User: The target is a response regulatory domain-containing protein from Bacteroidota.

Target sequence: MKEIKILIVENEVGYIETAFEYMNDLYYDNRLDFKIIAKSQDLPSNQNLENYDIIFLDISLAKSSELDGIGILRKINSDNILIKKLVILTGNHNIQEKLKENGLGVYPIVTKPIDFNDLLKVIG

Starting nanobody, numbered sequentially along the chain: DVQLQESGGGLVQAGGSLRLSCAASGSIDDLLAVGWWRQAPGKEREFVARILNFSKIKLADSVKGRFTISIDSAENTLALQMNRLKPEDTAVYYCFALQRYQYWGQGTQVTVSS

Predicted structure:
Amino acid sequence: MKEIKILIVENEVGYIETAFEYMNDLYYDNRLDFKIIAKSQDLPSNQNLENYDIIFLDISLAKSSELDGIGILRKINSDNILIKKLVILTGNHNIQEKLKENGLGVYPIVTKPIDFNDLLKVIG
Amino acid sequence: DVQLQESGGGLVQAGGSLRLSCAASGSIDDLLAVGWWRQAPGKEREFVARILNFSKIKLADSVKGRFTISIDSAENTLALQMNRLKPEDTAVYYCFALQRYQYWGQGTQVTVSS
């Protein structure tokens, strides 16, 4: 079976790592090839970003991150990076309006606190 | 909703042992994963040990051979047996559970004196 390459841009690593380890073991037969980064400066090159099957992007990143999640979305759009699937992680109920105000697209959203079942649903 | 309460922390001499316990407000058998993380002063929280699906145990390399993680279903608790403690094991230890959401306890202080 083909591996599923996942990038997770999230500064709260504990939950995400455990949840993905559990899903990988119990639901995906270890087919998830996932990587977690906390800061925008750790993003892979534009070409390597296009190789991921799913990118999870937390809007609220650590202060030490050069870009927040909106900044990363703007970079993806301005560089014309073709992302197969991008899912937004946010505690902000108004994120759809904020994306519209910034001229950004419509994305699937997983609302924080993250419901484990929502992760399973968006990966498929 | 899951509430977690740690106990068993304290002051211990290097080479000694401590047993941490974590009580869960629901049946621990309904949790998808349970484990322990720790945070030393000025450091990020780090992984210690976890159990997935009641049988798959993982320990951090720094504690392998010294720490044992287990579930006591009869007492509805998660335990961390810590042997041959070192000063570098000094930290606040947090119980962690995965269910619908992530859940953390309040933490218990472990201090290992030389």

All structures and outcomes here are computed, not measured, with each change judged by how a structure prediction model rates the interface.

What does K56H/Y101I do to the binder?

Reply: The binder's Lys56 forms a salt bridge with target Asp25, and its Tyr101 rests on the target loop of Pro113, Ile114 and Asp115. The variant scores below the starting design, which remains the incumbent. No reliable pose emerges. Mostly neutral histidine probably weakens the charge pairing, though either replacement could be responsible.

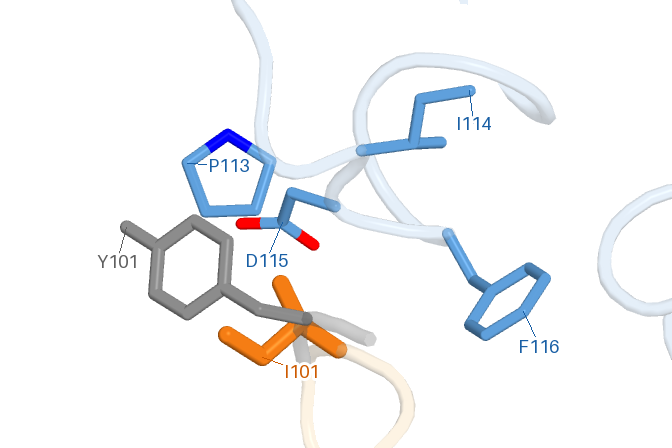
Y101I beside target Pro113, Ile114 and Asp115, with the old side chain gray, the new one orange and target residues blue. Only one of the repeated predictions is pictured each time, with dashes for its possible hydrogen bonds; the text follows the consensus of the predictions, so the two can differ.

User: What about L32G/A33R?

Reply: In the binder's CDR1, Leu32 lies against target Tyr22, while Ala33 only grazes target Thr18. The pair is predicted to impair binding. The model cannot place this binder with confidence, but glycine may give up useful packing, and arginine may crowd the target helix.

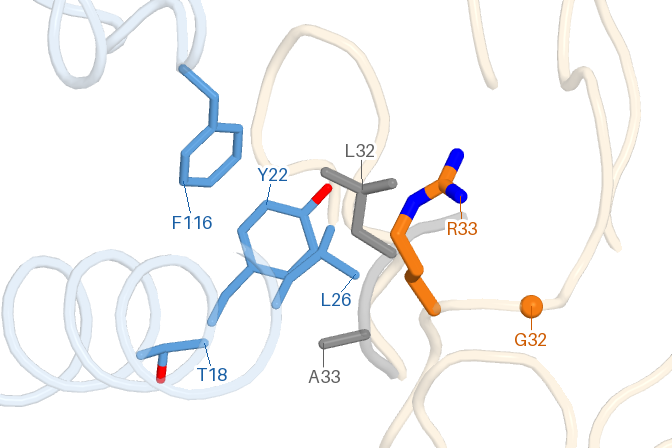
L32G and A33R near target Thr18, Tyr22 and Phe116.

User: How does L32M/F96Y/L98R fare?

Reply: Binder Leu32 touches target Tyr22. In CDR3, Phe96 meets target Tyr15 and Thr18, and Leu98 nestles among target Tyr15, Tyr22 and Phe116. This variant is predicted to bind more weakly than the incumbent. Its placement is uncertain, though burying arginine's charge in a spot suited to leucine is a plausible cost.

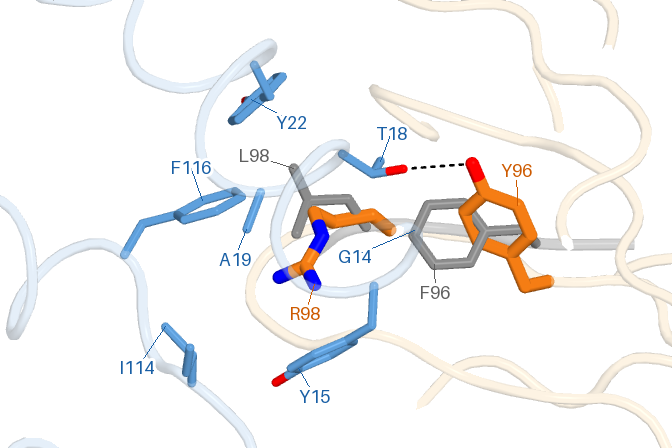
L98R and F96Y among target Tyr15, Thr18, Tyr22 and Phe116.

User: And three phenylalanines, L32F/L52F/Q102F?

Reply: Both binder leucines contact target Tyr22, and binder Gln102 leans on target Tyr15. The combination scores below the incumbent. There is no dependable structure to inspect, but three rigid rings may be hard to fit against a surface that already carries aromatic side chains.

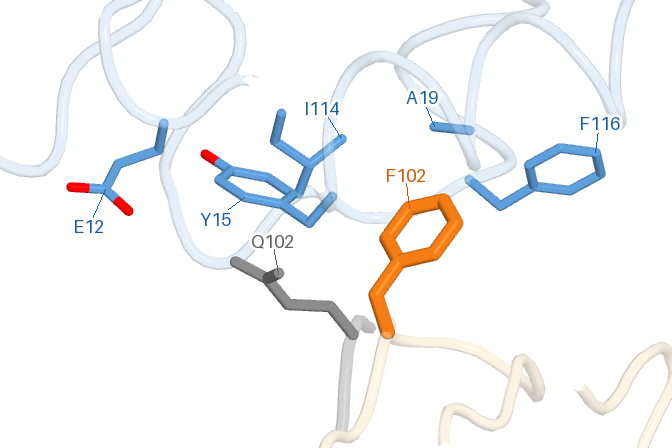
Q102F near target Tyr15, Ile114 and Phe116.

User: What happens with R100M/Y101F?

Reply: Binder Arg100 makes a salt bridge to target Asp115 and a backbone-to-backbone hydrogen bond to target Phe116, while binder Tyr101 covers the same loop. These replacements are predicted to impair binding. The pose is unresolved. Methionine cannot pair with aspartate, which is a likely cost, although losing the tyrosine hydroxyl could also matter.

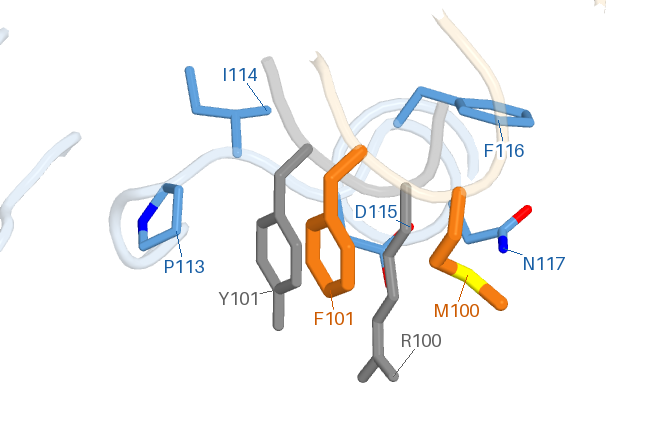
R100M and Y101F along the target stretch from Pro113 to Asn117.

User: How about K56T/Q102W?

Reply: Binder Lys56 pairs with target Asp25, and binder Gln102 touches target Tyr15. The variant scores below the incumbent and settles into no clear pose. Both variants that remove Lys56 lose ground, which suggests that its salt bridge is useful, but neither changes it alone.

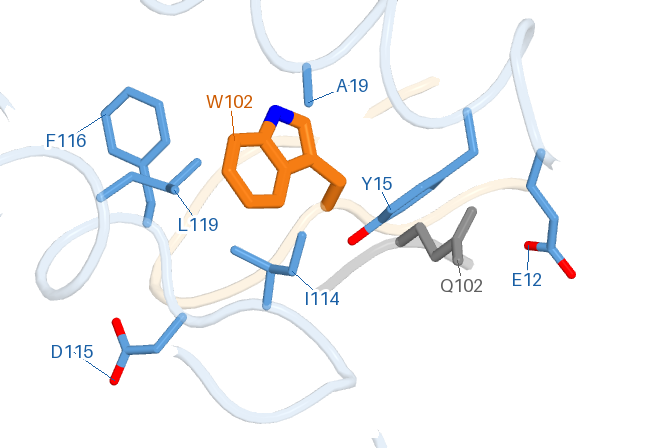
Q102W near target Tyr15, Ala19 and Phe116.

User: What does L32K/Q99A/Y101I do?

Reply: Binder Leu32 sits on target Tyr22, Gln99 just brushes target Phe116, and Tyr101 spans target Pro113 to Asp115. This variant is predicted to bind more tightly and becomes the incumbent, carrying all three replacements forward.

The new Lys32 reaches both Tyr22 and Phe116 on the target, and binder Leu98 gains contact with target Thr18. The binder's Ala99 stays marginal, while its Ile101 keeps only target Asp115. Lysine's long hydrocarbon stem may help by lying across both rings, but the credit cannot be divided.

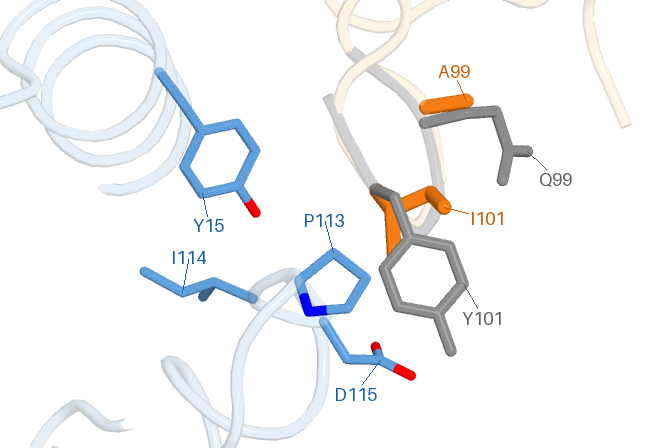
Y101I and Q99A with target Tyr15, Pro113, Ile114 and Asp115.

User: From there, what about R50G/A99S?

Reply: Arg50, in the binder's CDR2, forms a salt bridge with target Glu21, and binder Ala99 hardly meets target Phe116. The variant scores far below the incumbent, with no trustworthy pose. Stripping away a charged side chain seems a likelier cause than adding a hydroxyl at the margin.

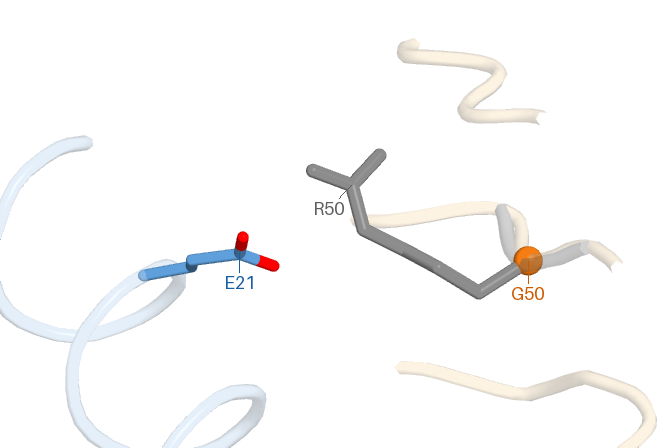
R50G opposite target Glu21, with the variant laid onto the earlier design's pose.

User: And F54A/F96Q?

Reply: Binder Phe54 has no consistent contact with the target, while binder Phe96 now rests on target Thr18. The pair is predicted to improve binding, and both replacements enter the incumbent.

The binder's Ala54 still has no steady partner. Its Gln96 keeps the packing and adds hydrogen bonds to target Thr18 and the backbone of target Gly14, so an amide may suit this polar spot better than a ring. Elsewhere, binder Arg50 gains a salt bridge to target Glu17 and binder Gln102 bonds to the backbone of target Tyr15, although binder Ile101 leaves target Asp115.

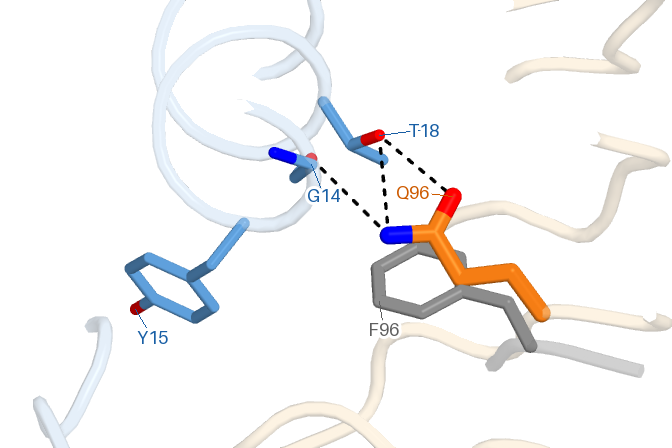
F96Q beside target Gly14, Tyr15 and Thr18.

User: What comes of K32R/R50Y/L98W?

Reply: Binder Lys32 contacts target Tyr22 and Phe116. Binder Arg50 pairs with target Glu17 and Glu21 and hydrogen-bonds to Thr18, while binder Leu98 touches target Tyr15, Thr18 and Ala19. The variant is predicted to bind more weakly.

The binder shifts. Its Arg32 bonds to target Tyr27, its Tyr50 bonds to target Glu21 and Asp25, and its Trp98 lies on target Tyr22 and Phe116. These contacts apparently fail to make up for the lost salt bridges and the lost bond from binder Gln96 to target Gly14.

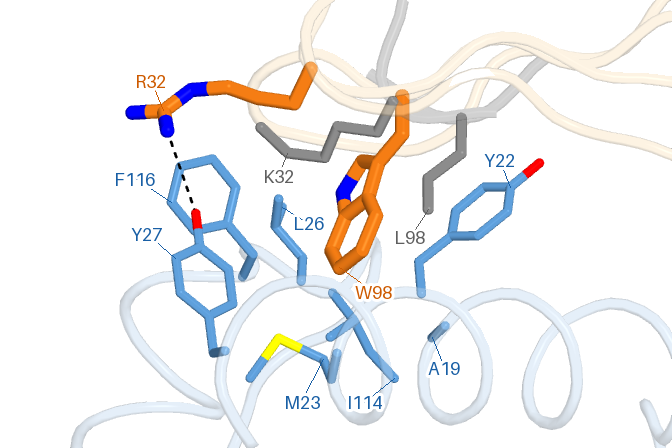
L98W and K32R near target Tyr22, Tyr27 and Phe116.

User: How does A54N/Q96F compare?

Reply: Binder Ala54 makes no lasting contact, and binder Gln96 hydrogen-bonds to target Gly14 and Thr18. This variant scores below the incumbent. The new Asn54 bonds to target Asp25 and touches Leu26, but the restored Phe96 only packs against target Thr18, and binder Arg50 loses target Glu17. That supports a preference for glutamine at binder position 96, although position 54 changes in both comparisons.

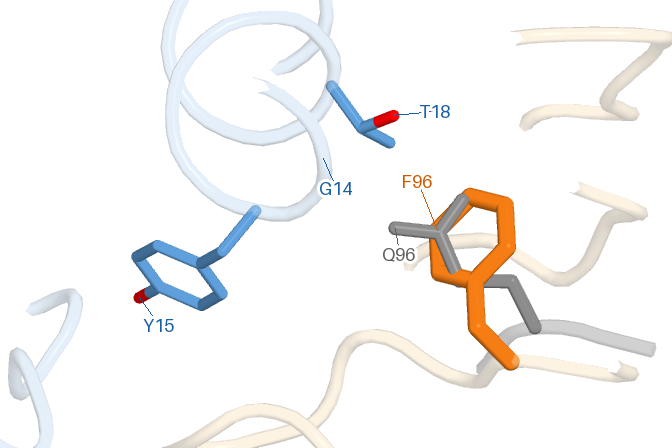
Q96F with target Gly14, Tyr15 and Thr18.

User: What about L52R/N53S?

Reply: Binder Leu52 lies across target Glu21 and Tyr22, and binder Asn53 meets target Leu26. The pair is predicted to impair binding severely, leaving no reliable placement. Despite the acidic residues nearby, arginine may be a poor substitute for leucine's compact packing, and the smaller serine could add to the loss.

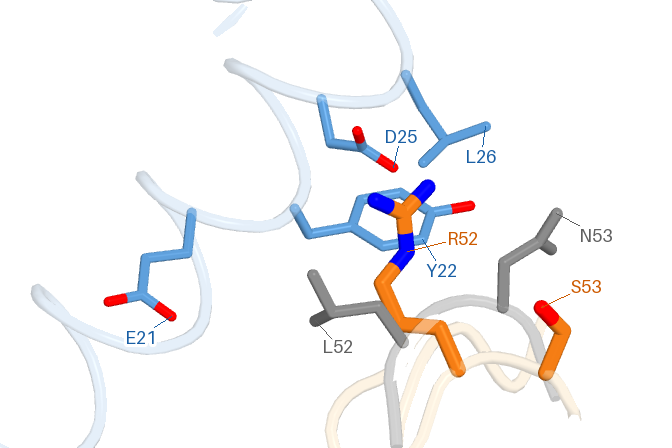
L52R and N53S near target Glu21, Tyr22 and Leu26, with the variant laid onto the earlier design's pose.

User: And K32Y/R50S?

Reply: Binder Lys32 spans target Tyr22 and Phe116, while binder Arg50 engages target Glu17, Thr18 and Glu21. The variant scores far below the incumbent. Its geometry is uncertain, but serine is short and uncharged, so losing the glutamate pairings probably contributes. The tyrosine's effect cannot be separated.

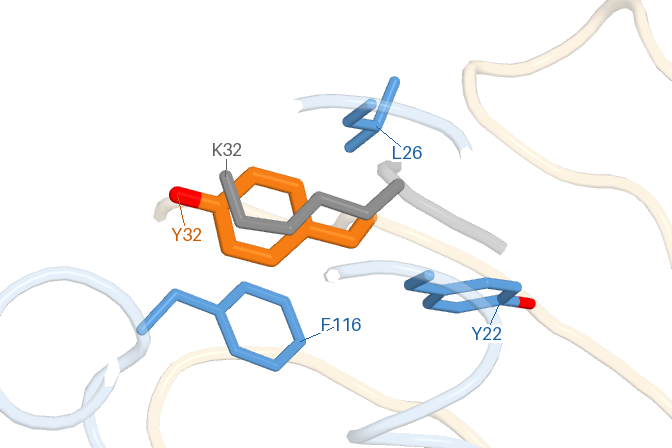
K32Y near target Tyr22, Leu26 and Phe116.

User: What does R50Y/R100M give?

Reply: Both binder arginines make salt bridges, Arg50 with target Glu17 and Glu21, and Arg100 with target Asp115. This variant is predicted to bind much more weakly.

In a shifted pose, binder Tyr50 hydrogen-bonds to target Glu21 and Asp25, and binder Met100 retains only the backbone bond to target Phe116. Binder Lys32 also loses both aromatic partners. Removing positive charge opposite two separate acidic patches is the likely cause.

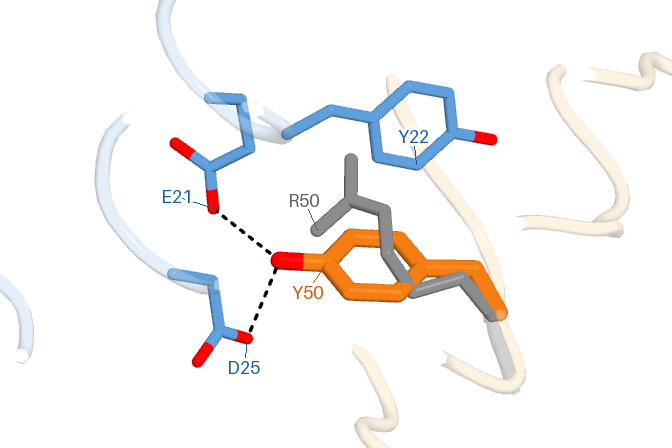
R50Y beside target Glu21, Tyr22 and Asp25, with the old binder laid onto the new pose.

User: How about R50S/L52Y?

Reply: Binder Arg50 holds target Glu17, Thr18 and Glu21, and binder Leu52 covers target Glu21 and Tyr22. The variant scores far below the incumbent, and no convincing pose forms. Every variant lacking Arg50 falls behind whatever accompanies the change, which points to that arginine's importance without isolating it.

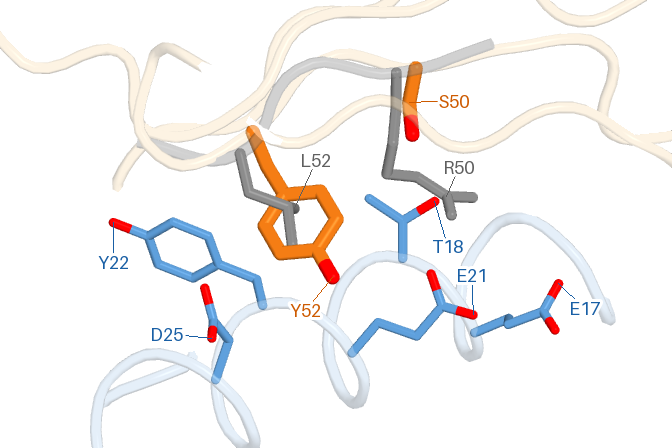
L52Y and R50S facing target Glu17, Thr18, Glu21 and Tyr22.

User: What happens with K58R/Q102I?

Reply: Binder Lys58 forms a salt bridge with target Glu21, and binder Gln102 both touches target Tyr15 and hydrogen-bonds to its backbone. The variant is predicted to bind much more tightly and becomes the incumbent.

The new Arg58 keeps the salt bridge, while Ile102 gives up the hydrogen bond and packs against target Tyr15 and Thr18. Binder Ile101 gains target Ile114 and Asp115, and binder Leu52 gains target Asp25, though binder Asn53 leaves target Leu26 and binder Leu98 leaves target Tyr15. A branched hydrophobic side chain may seat CDR3 better, but arginine could share the credit.

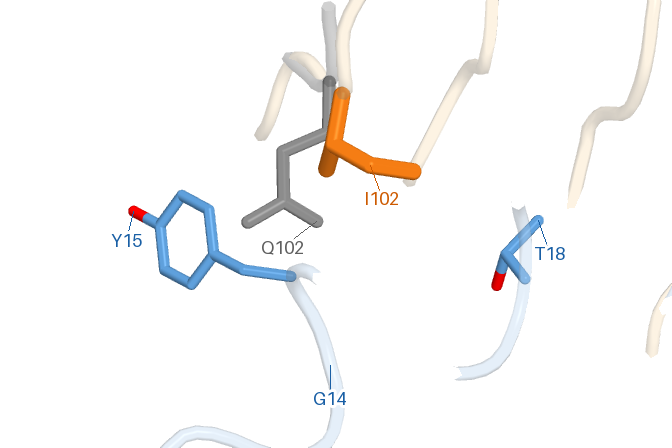
Q102I beside target Gly14, Tyr15 and Thr18.

User: Which design is best overall?

Reply: It is this incumbent, which carries L32K/F54A/K58R/F96Q/Q99A/Y101I/Q102I. It scores far above the start, and its interface is predicted with confidence.

Final sequence: DVQLQESGGGLVQAGGSLRLSCAASGSIDDLKAVGWWRQAPGKEREFVARILNASKIRLADSVKGRFTISIDSAENTLALQMNRLKPEDTAVYYCQALARIIYWGQGTQVTVSS

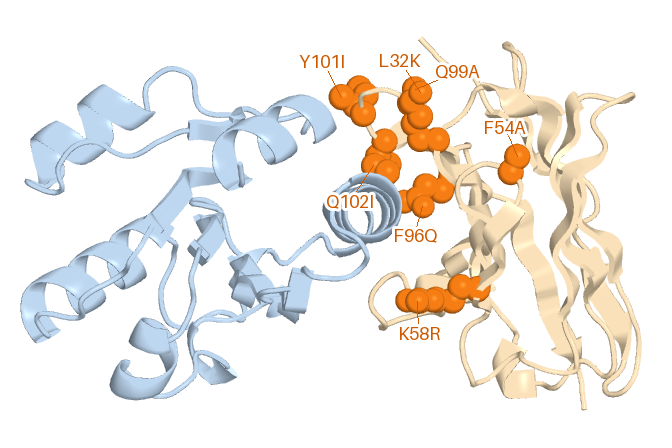
The whole final complex, with the target pale blue, the binder pale orange and side chains that differ from the start as orange spheres.

User: What does this target want from a binder?

Reply: The predictions favor positive charges facing its acidic residues: binder Arg50 at target Glu17, Arg58 at target Glu21, Lys56 at target Asp25 and Arg100 at target Asp115.

They also favor aliphatic packing against its aromatic residues. The binder's Leu52, Leu98 and Lys32 gather around target Tyr22, with the lysine also reaching target Phe116, and its Ile102 meets target Tyr15. Binder Ile101 covers the target loop, while framework Trp37 and Trp104 lie around target Gly14. At binder position 96, the preference appears to be an amide that hydrogen-bonds to target Gly14 and Thr18.

The predictions disfavor removing those positive charges, especially Arg50, and putting arginine or aromatic rings at binder positions 52 and 98. Because the replacements always come in groups, each of these preferences remains an inference.